Researcher: The target is a DUF4440 domain-containing protein from Cyanobacteriota: MENDSIEDLEETLQQAMLNSDLAVLDALIADDLVWTMHTGFVSNKESDLEAHRSGVFRFTKLEISDRQIHPFSDDCVVVTLKAEIEGMINAQEFSEVYRFTRVWLQRNNRWQIAAGHVSQIVPLDSQS

The starting nanobody, numbered sequentially along its chain, is: QLQLQESGPGLVKPSETLSLTCTVSGGSIGFIFFMWGWIRQPPGKGLEWIGHIQGGYFTEYNPSLENRVTISVDTSKNQFSLKLSSVTAADTAVYYCARWGAFLLRKGRLKPDYRGQGTLVTVSS

Predicted complex (target, then binder):
Amino acid sequence: MENDSIEDLEETLQQAMLNSDLAVLDALIADDLVWTMHTGFVSNKESDLEAHRSGVFRFTKLEISDRQIHPFSDDCVVVTLKAEIEGMINAQEFSEVYRFTRVWLQRNNRWQIAAGHVSQIVPLDSQS
Amino acid sequence: QLQLQESGPGLVKPSETLSLTCTVSGGSIGFIFFMWGWIRQPPGKGLEWIGHIQGGYFTEYNPSLENRVTISVDTSKNQFSLKLSSVTAADTAVYYCARWGAFLLRKGRLKPDYRGQGTLVTVSS
Repeated sequence: MENDSIEDLEETLQQAMLNSDLAVLDALIADDLVWTMHTGFVSNKESDLEAHRSGVFRFTKLEISDRQIHPFSDDCVVVTLKAEIEGMINAQEFSEVYRFTRVWLQRNNRWQIAAGHVSQIVPLDSQS
Repeated sequence: QLQLQESGPGLVKPSETLSLTCTVSGGSIGFIFFMWGWIRQPPGKGLEWIGHIQGGYFTEYNPSLENRVTISVDTSKNQFSLKLSSVTAADTAVYYCARWGAFLLRKGRLKPDYRGQGTLVTVSS
């Protein structure tokens, strides 16, 4: 996909996550990825790809809303979004809502995700 | 079939270190979306979360115990361990090793998705 916009790349990423498409994920994720999970654990590309490869983890629903694209430079774009996620971990279902921040960097004429952070959104009624 | 089995001394002297190991079969400890850790139940009391470890290094401990507890992983043996230093009679309990899913945290720290059979550790001279 030549000359894809960040919006197109984000949609491609979404489909790759849903389909556990390792080839697309490998292409879109930087080798030096720094990704912070909602637990505070800091992960990397190899661990993220292994989660998909193993089949232990799968997304079954990934609905994006409130996506905002923040160009910082010609080579750096920050994306924020809200995601309603359902999935399976070792045959156990989960359903949660998250806020993502992703940093896309253009290096060697290709855009890749180099950093990200996810936090959990807890509904106000469940917080009482 | 995931199974967790506690092992270690059932009797520990006061002021010494309680040391337990959990052997995991039917699953891998290294998966980043699972946390592995320990819960205990003193005689006649409720469950107490001790702590857990994620990704082999990222620990979270019960604040009431954090200055005495260490949880570590040995991926080559598919085991994780608990060390609790400077024990007293108040540390006498049934100790359970457990697993939590990172996306299942809303269930709470006292409701792991897998738990071992438990092992009684008595702190006594």

Modeller: All structures, and all verdicts on whether binding rises, falls or holds, are computed rather than measured.

Researcher: How does F58->I, in the binder's CDR2, change affinity for the target?

Modeller: It is predicted to lower it. F58 rests against target G40 and F41, and with isoleucine there is no reliable model of the complex. A flat ring may suit that stretch of strand better than a branched chain. The starting design remains our reference.

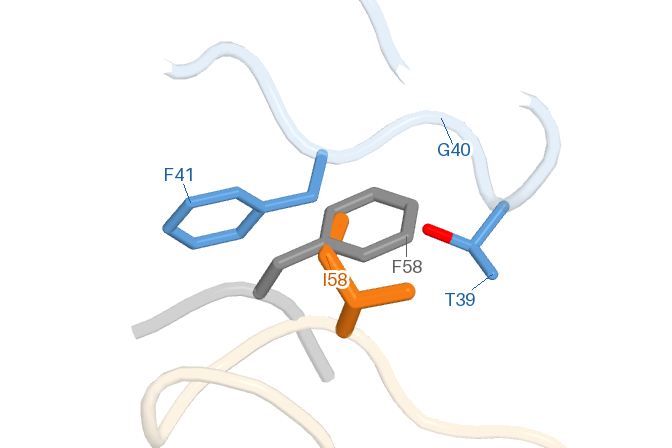
Binder change F58->I, with the old side chain in gray, the new in orange, and target T39, G40 and F41 in blue. Only one of the repeated predictions is pictured each time, with dashes for its possible hydrogen bonds; only those that persist from model to model count as bonds in the text.

Researcher: Would the binder bind better or worse after A102->V in CDR3?

Modeller: Better, by prediction. Valine keeps alanine's backbone hydrogen bond to target H38 and adds packing against H38 and T39. Its extra methyl groups probably fill spare room beside that target loop. This design becomes the reference.

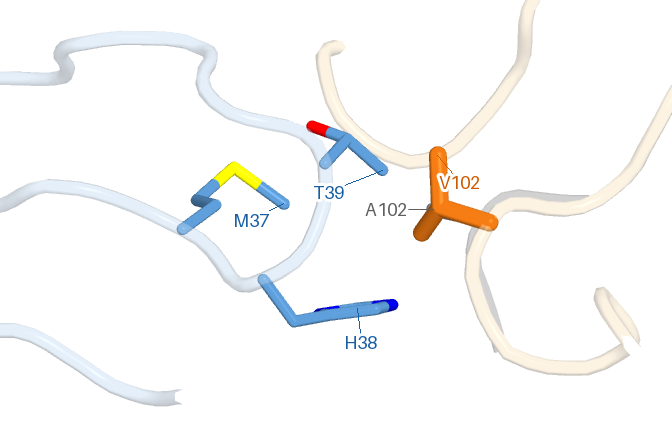
Binder change A102->V beside target M37, H38 and T39.

Researcher: Could V102->H give the binder a tighter hold?

Modeller: No, the predicted hold is far looser. Valine fits against target H38 and T39, whereas the histidine design cannot be placed with confidence. The larger, polar ring may not fit where the backbones meet so closely. V102 stays.

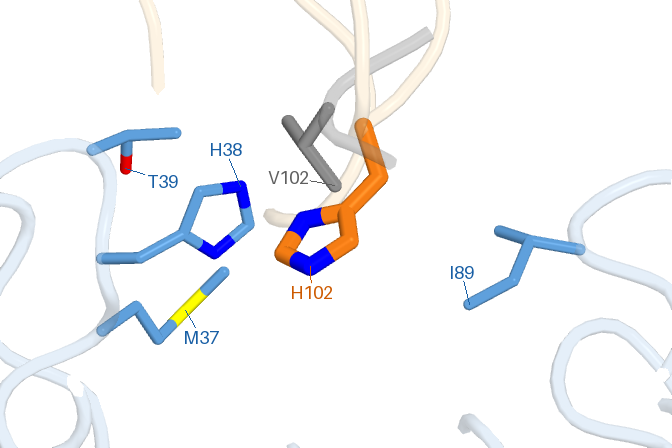
Binder change V102->H with target M37, H38, T39 and I89.

Researcher: True or false: E60->Q in CDR2 would cost the binder some binding.

Modeller: False; it is predicted to gain. Glutamate has no lasting target contact, and glutamine only grazes target T39. Elsewhere, binder Q54 gains packing against T39, and binder R99 a hydrogen bond to target N90. Removing the negative charge may help indirectly. Q60 joins the reference.

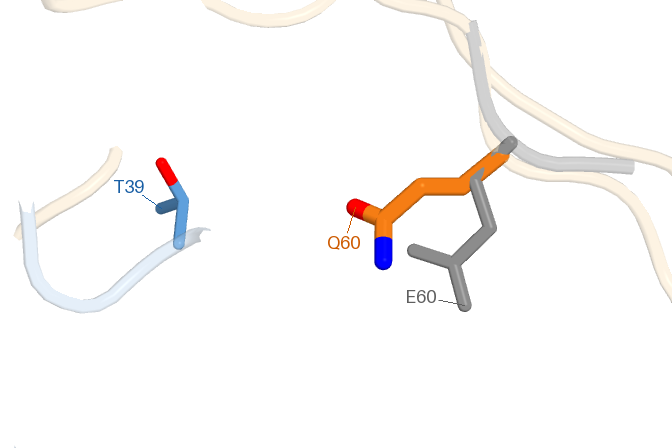
Binder change E60->Q near target T39.

Researcher: Does the F58->V design bind more tightly than the reference?

Modeller: No, less tightly in the model. Valine still meets target F41 but not G40, suggesting it covers too little of the strand. Binder K111 gains a backbone hydrogen bond to target Q92, but contacts with target I89, N90 and E96 are lost. F58 stays.

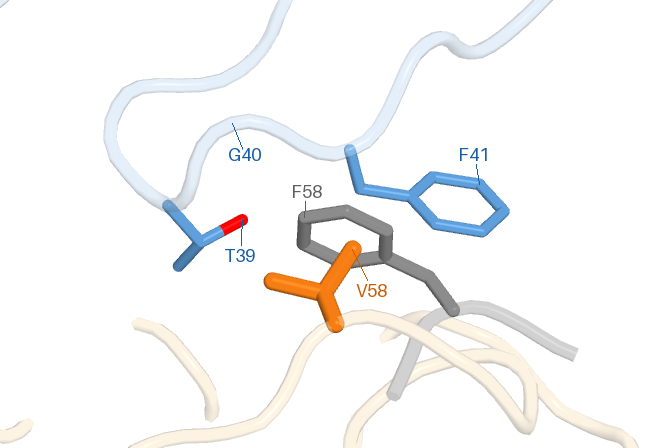
Binder change F58->V beside target T39, G40 and F41.

Researcher: How does G101->P in CDR3 affect affinity?

Modeller: It leaves predicted affinity about the same. Glycine makes no consistent target contact, while proline leans on target I89. The loop seems to tolerate the stiffer residue, but an added contact need not bring a gain. The reference keeps G101.

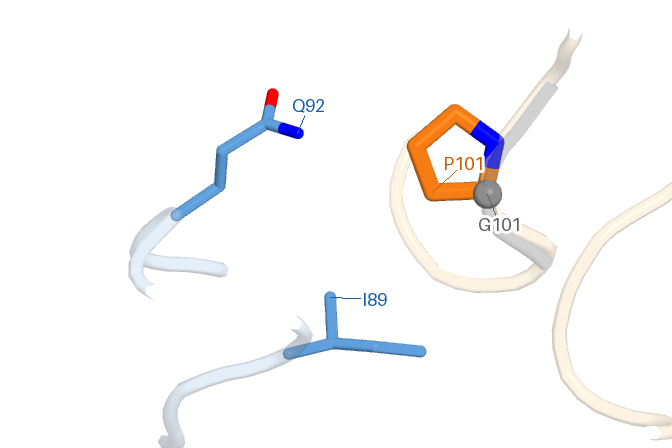
Binder change G101->P with target I89 and Q92.

Researcher: Would binding be better or worse after R106->Y in CDR3?

Modeller: Worse, the prediction says. Arginine lies against target E96 and forms a salt bridge with it. Tyrosine touches target E96, V122 and S126 but has no positive charge, which probably matters beside a glutamate. Contacts elsewhere shift too, with losses at target V56, N90 and Q92. R106 stays.

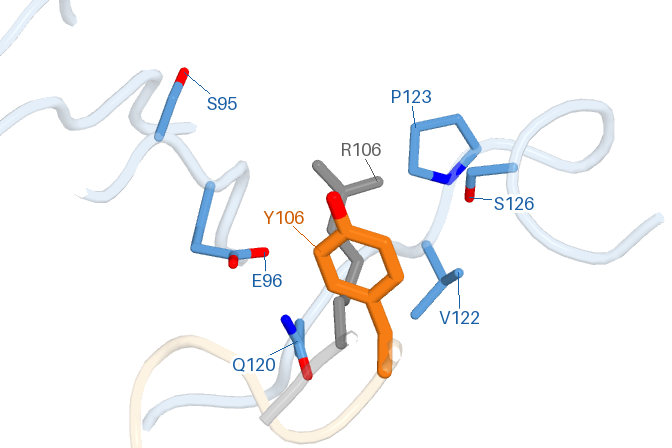
Binder change R106->Y with target residues including E96, V122 and S126.

Researcher: Could G30->T in CDR1 tighten the binder's hold?

Modeller: Yes, a tighter hold is predicted. Neither residue keeps contact with the target, and binder Q54 loses its packing against target T39, so the contacts do not explain the gain. Threonine might restrain a flexible loop, though that is conjecture. T30 is carried into the reference.

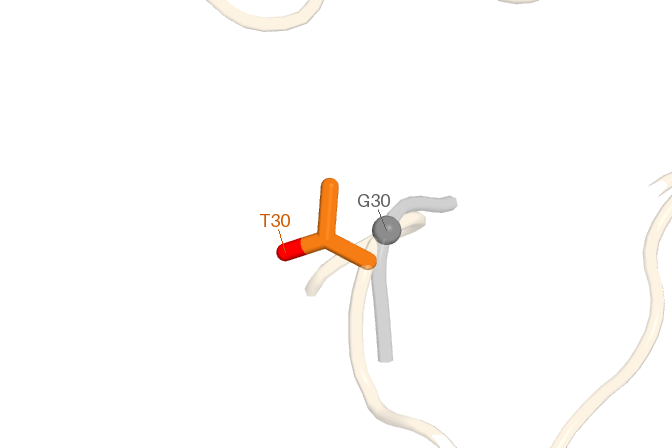
Binder change G30->T, with no target residue near enough to draw.

Researcher: True or false: R106->W would cost the binder some binding.

Modeller: True, modelled binding drops. Arginine lies along target E96, Q120 and V122, with its salt bridge to E96. Tryptophan offers only a hydrogen bond to E96, and contacts with target V56 and I89 slip elsewhere. As with tyrosine, a neutral ring seems a poor substitute for the charge pair. R106 is kept.

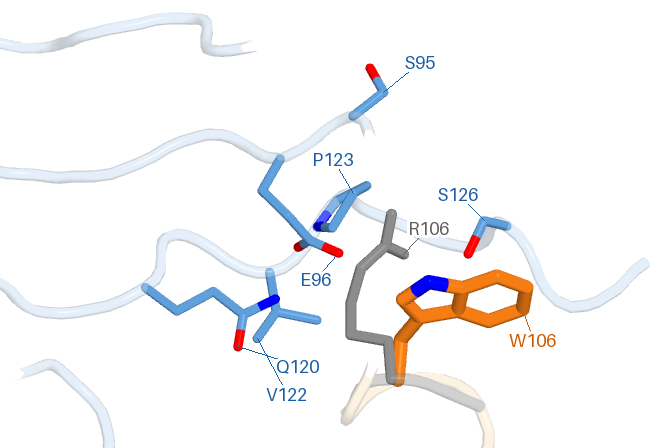
Binder change R106->W with target residues including E96, Q120 and V122.

Researcher: Does the design with K107->R in CDR3 bind more tightly than the reference?

Modeller: No, about as tightly by prediction. Lysine just brushes target Q92, and arginine forms a hydrogen bond with it, but binder L104 loses contact with target F94. The two effects may cancel. The reference retains K107.

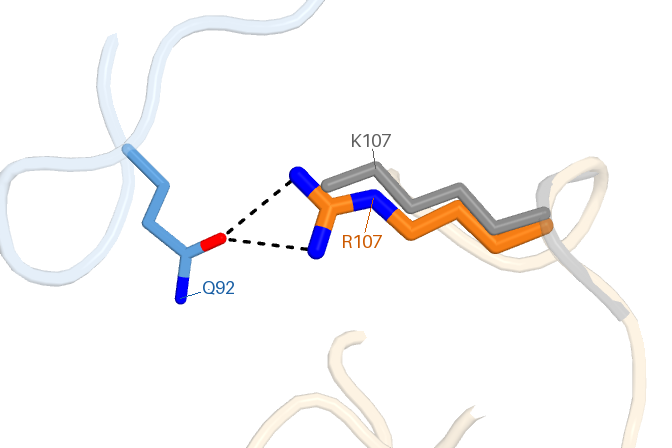
Binder change K107->R near target Q92.

Researcher: What does G55->F in CDR2 do to affinity?

Modeller: It lowers predicted affinity sharply. Glycine makes only glancing contact with target F41, and the phenylalanine design yields no trustworthy bound arrangement. There may be no room for a ring, or the loop may need a backbone shape that glycine adopts easily. G55 stays.

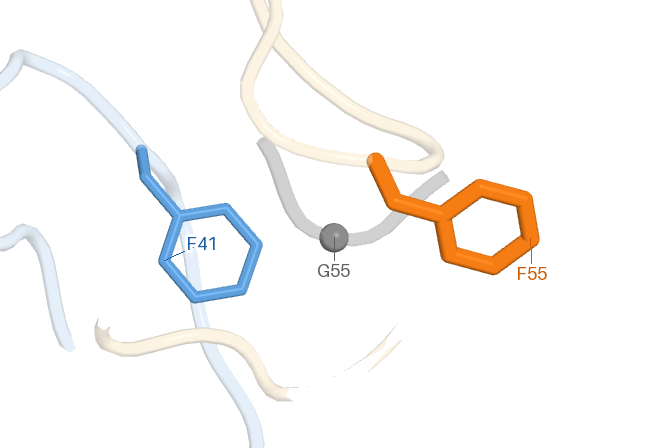
Binder change G55->F beside target F41.

Researcher: Would the binder do better or worse with F58->T?

Modeller: Far worse, as computed. Threonine keeps contact with target F41 but loses G40, and a new hydrogen bond from binder Q60 to the backbone of target T39 does not compensate. Threonine resembles valine in shape, so its hydroxyl may be an added liability against the target's ring. F58 remains.

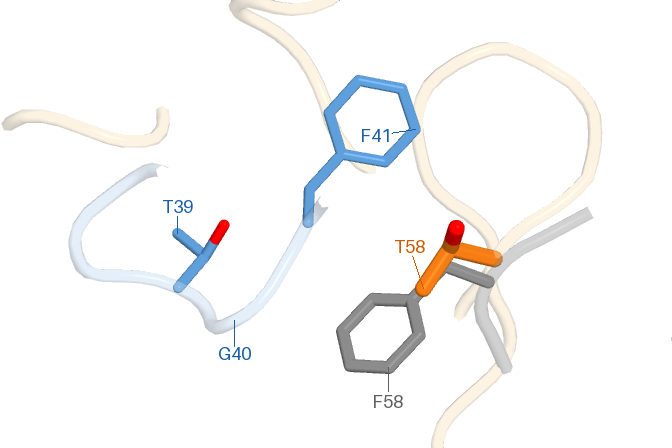
Binder change F58->T with target T39, G40 and F41.

Researcher: Could F58->L give a tighter hold?

Modeller: No, a looser one is expected. Leucine touches both target G40 and F41, as phenylalanine does, though binder V102 loses contact with target M37. Taken with isoleucine, valine and threonine, this suggests that the broad aromatic face matters beyond simply being hydrophobic. The reference keeps F58.

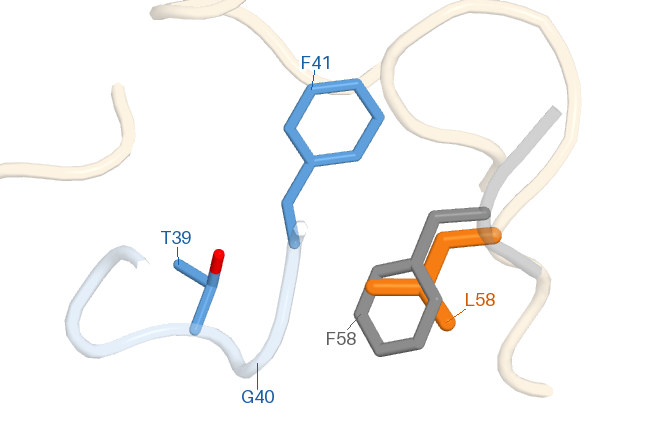
Binder change F58->L alongside target T39, G40 and F41.

Researcher: True or false: L104->V in CDR3 would sacrifice some binding.

Modeller: True, a loss is predicted. Leucine reaches target I89, Q92 and F94, while valine holds no stable contact, probably because it is too short. Binder F103 and L105 pick up contacts, but binder R106 loses its salt bridge to target E96. L104 stays.

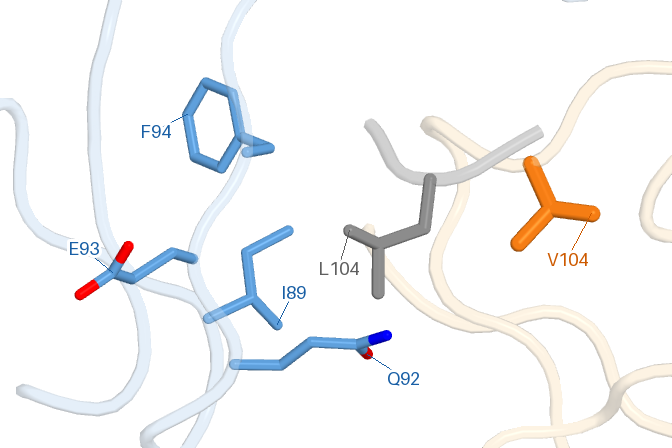
Binder change L104->V with target I89, Q92, E93 and F94.

Researcher: Does the design with I32->R in CDR1 bind more tightly than the reference?

Modeller: No, far less tightly in the prediction. Isoleucine sits against target M37, F41 and S47. Arginine keeps the latter two but loses M37, and binder R106 gains a hydrogen bond to the backbone of target S95. The likely cost is placing a charge on a largely nonpolar patch. I32 is retained.

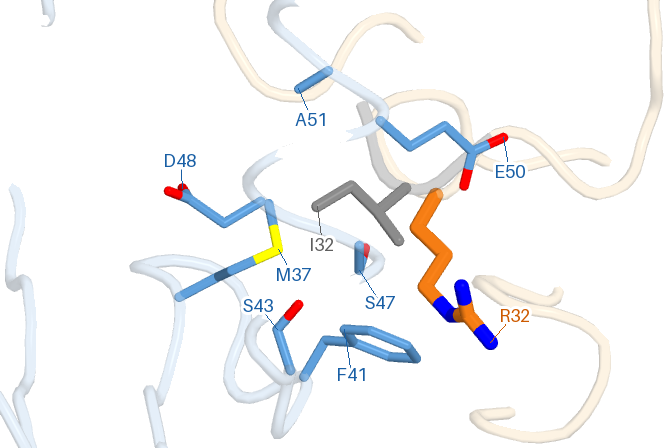
Binder change I32->R with target residues including M37, F41 and S47.

Researcher: How does F33->M in CDR1 change affinity?

Modeller: It is predicted to raise it. Phenylalanine touches target M37, A51, F57 and I89, and methionine keeps only A51 and F57. However, binder F31 gains target E50 and binder F103 gains target F59 and I89, while binder L104 loses target F94. The flexible side chain may let its neighbours settle more snugly. This design becomes the reference.

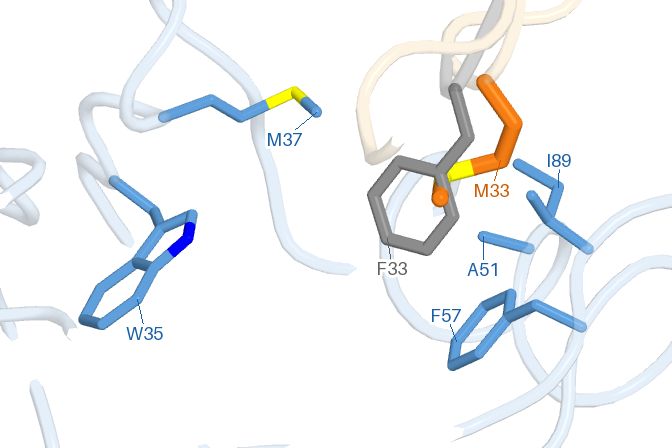
Binder change F33->M among target W35, M37, A51, F57 and I89.

Researcher: Would binding be better or worse after L105->D in CDR3?

Modeller: Much worse, in the model. Leucine only skims target T39, and aspartate only skims target S95. Yet binder F103 loses target F59, and binder L104 loses target I89 and Q92. The short, charged side chain seems to unsettle the loop's packing. L105 stays.

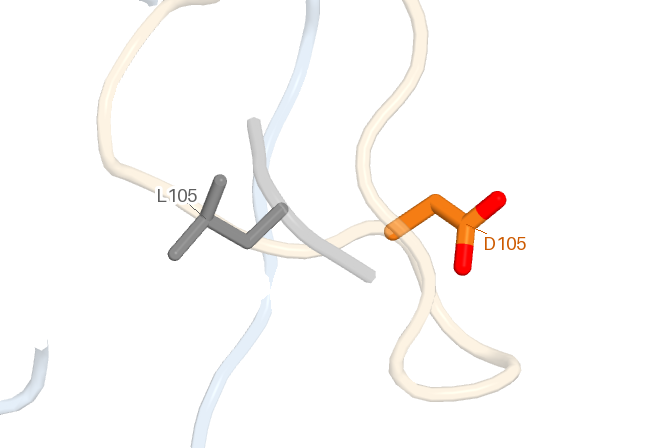
Binder change L105->D, with the old binder overlaid on the new pose and no target residue close enough to draw.

Researcher: Could V102->Y strengthen the binder's hold?

Modeller: No, the predicted hold is much weaker. Valine nestles against target M37, H38 and T39 and keeps its backbone hydrogen bond to H38, while tyrosine leaves the complex's arrangement uncertain. With the histidine result, this suggests room for more than alanine but not for a ring. V102 remains.

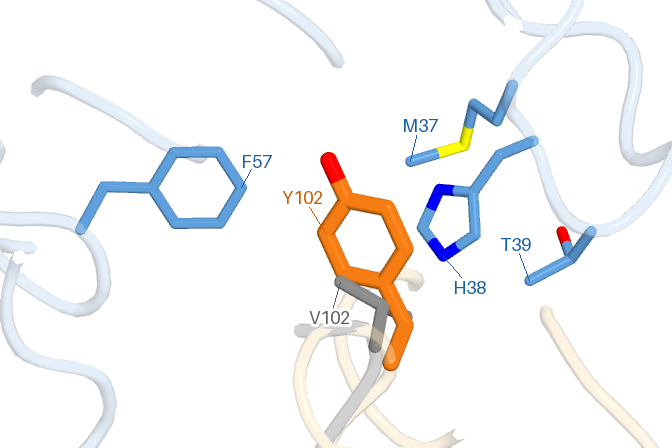
Binder change V102->Y with target M37, H38, T39 and F57.

Researcher: Which design is best overall?

Modeller: The one combining G30->T, F33->M, E60->Q and A102->V. It is predicted to bind far better than the start, and its interface is modelled with confidence. Its sequence is: QLQLQESGPGLVKPSETLSLTCTVSGGSITFIMFMWGWIRQPPGKGLEWIGHIQGGYFTQYNPSLENRVTISVDTSKNQFSLKLSSVTAADTAVYYCARWGVFLLRKGRLKPDYRGQGTLVTVSS

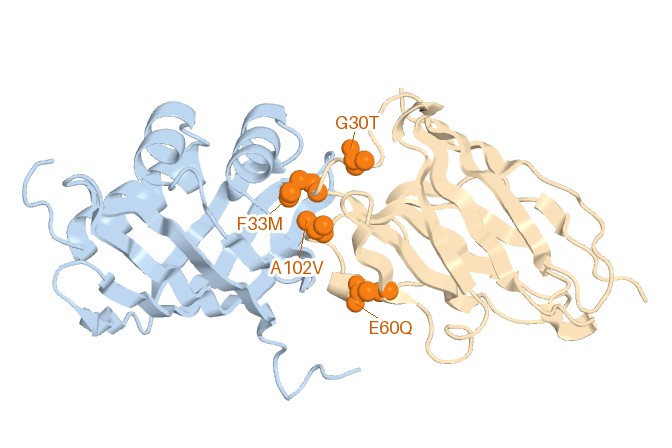
The whole final complex, with the target pale blue, the binder pale orange, and side chains that differ from the start as orange spheres.

Researcher: What does this target want from a binder?

Modeller: The predictions favor closely fitted hydrophobic side chains, supported by a few polar links. In CDR3, they favor a small branched residue at 102 against target M37, H38 and T39, leucine's reach at 104 toward target I89 and Q92, and a positive charge at 106 to pair with target E96. Binder F103 lies among target H38, F57, F59, I89, F94 and Y98, so its ring looks central, though no change tests it. Lysine and arginine serve about equally at binder position 107.

In CDR2, they favor phenylalanine at 58 over target G40 and F41, glycine at 55, and neutral glutamine over glutamate at 60. Binder Q54 and Y57, both untested, supply hydrogen bonds to target T39 and the backbone of target V42, respectively.

In CDR1, they favor nonpolar isoleucine at 32 against target F41 and S47, methionine at 33 against target A51 and F57, and threonine at 30, though it makes no steady contact. The untested binder rings F31 and F34 both meet target V56.

On the binder, the predictions argue against rings at 55, 102 or 106, smaller nonaromatic residues at 58, shortening 104, arginine at 32 and aspartate at 105. Positions that scarcely meet the target deserve care too, since changes there can shift predicted binding either way.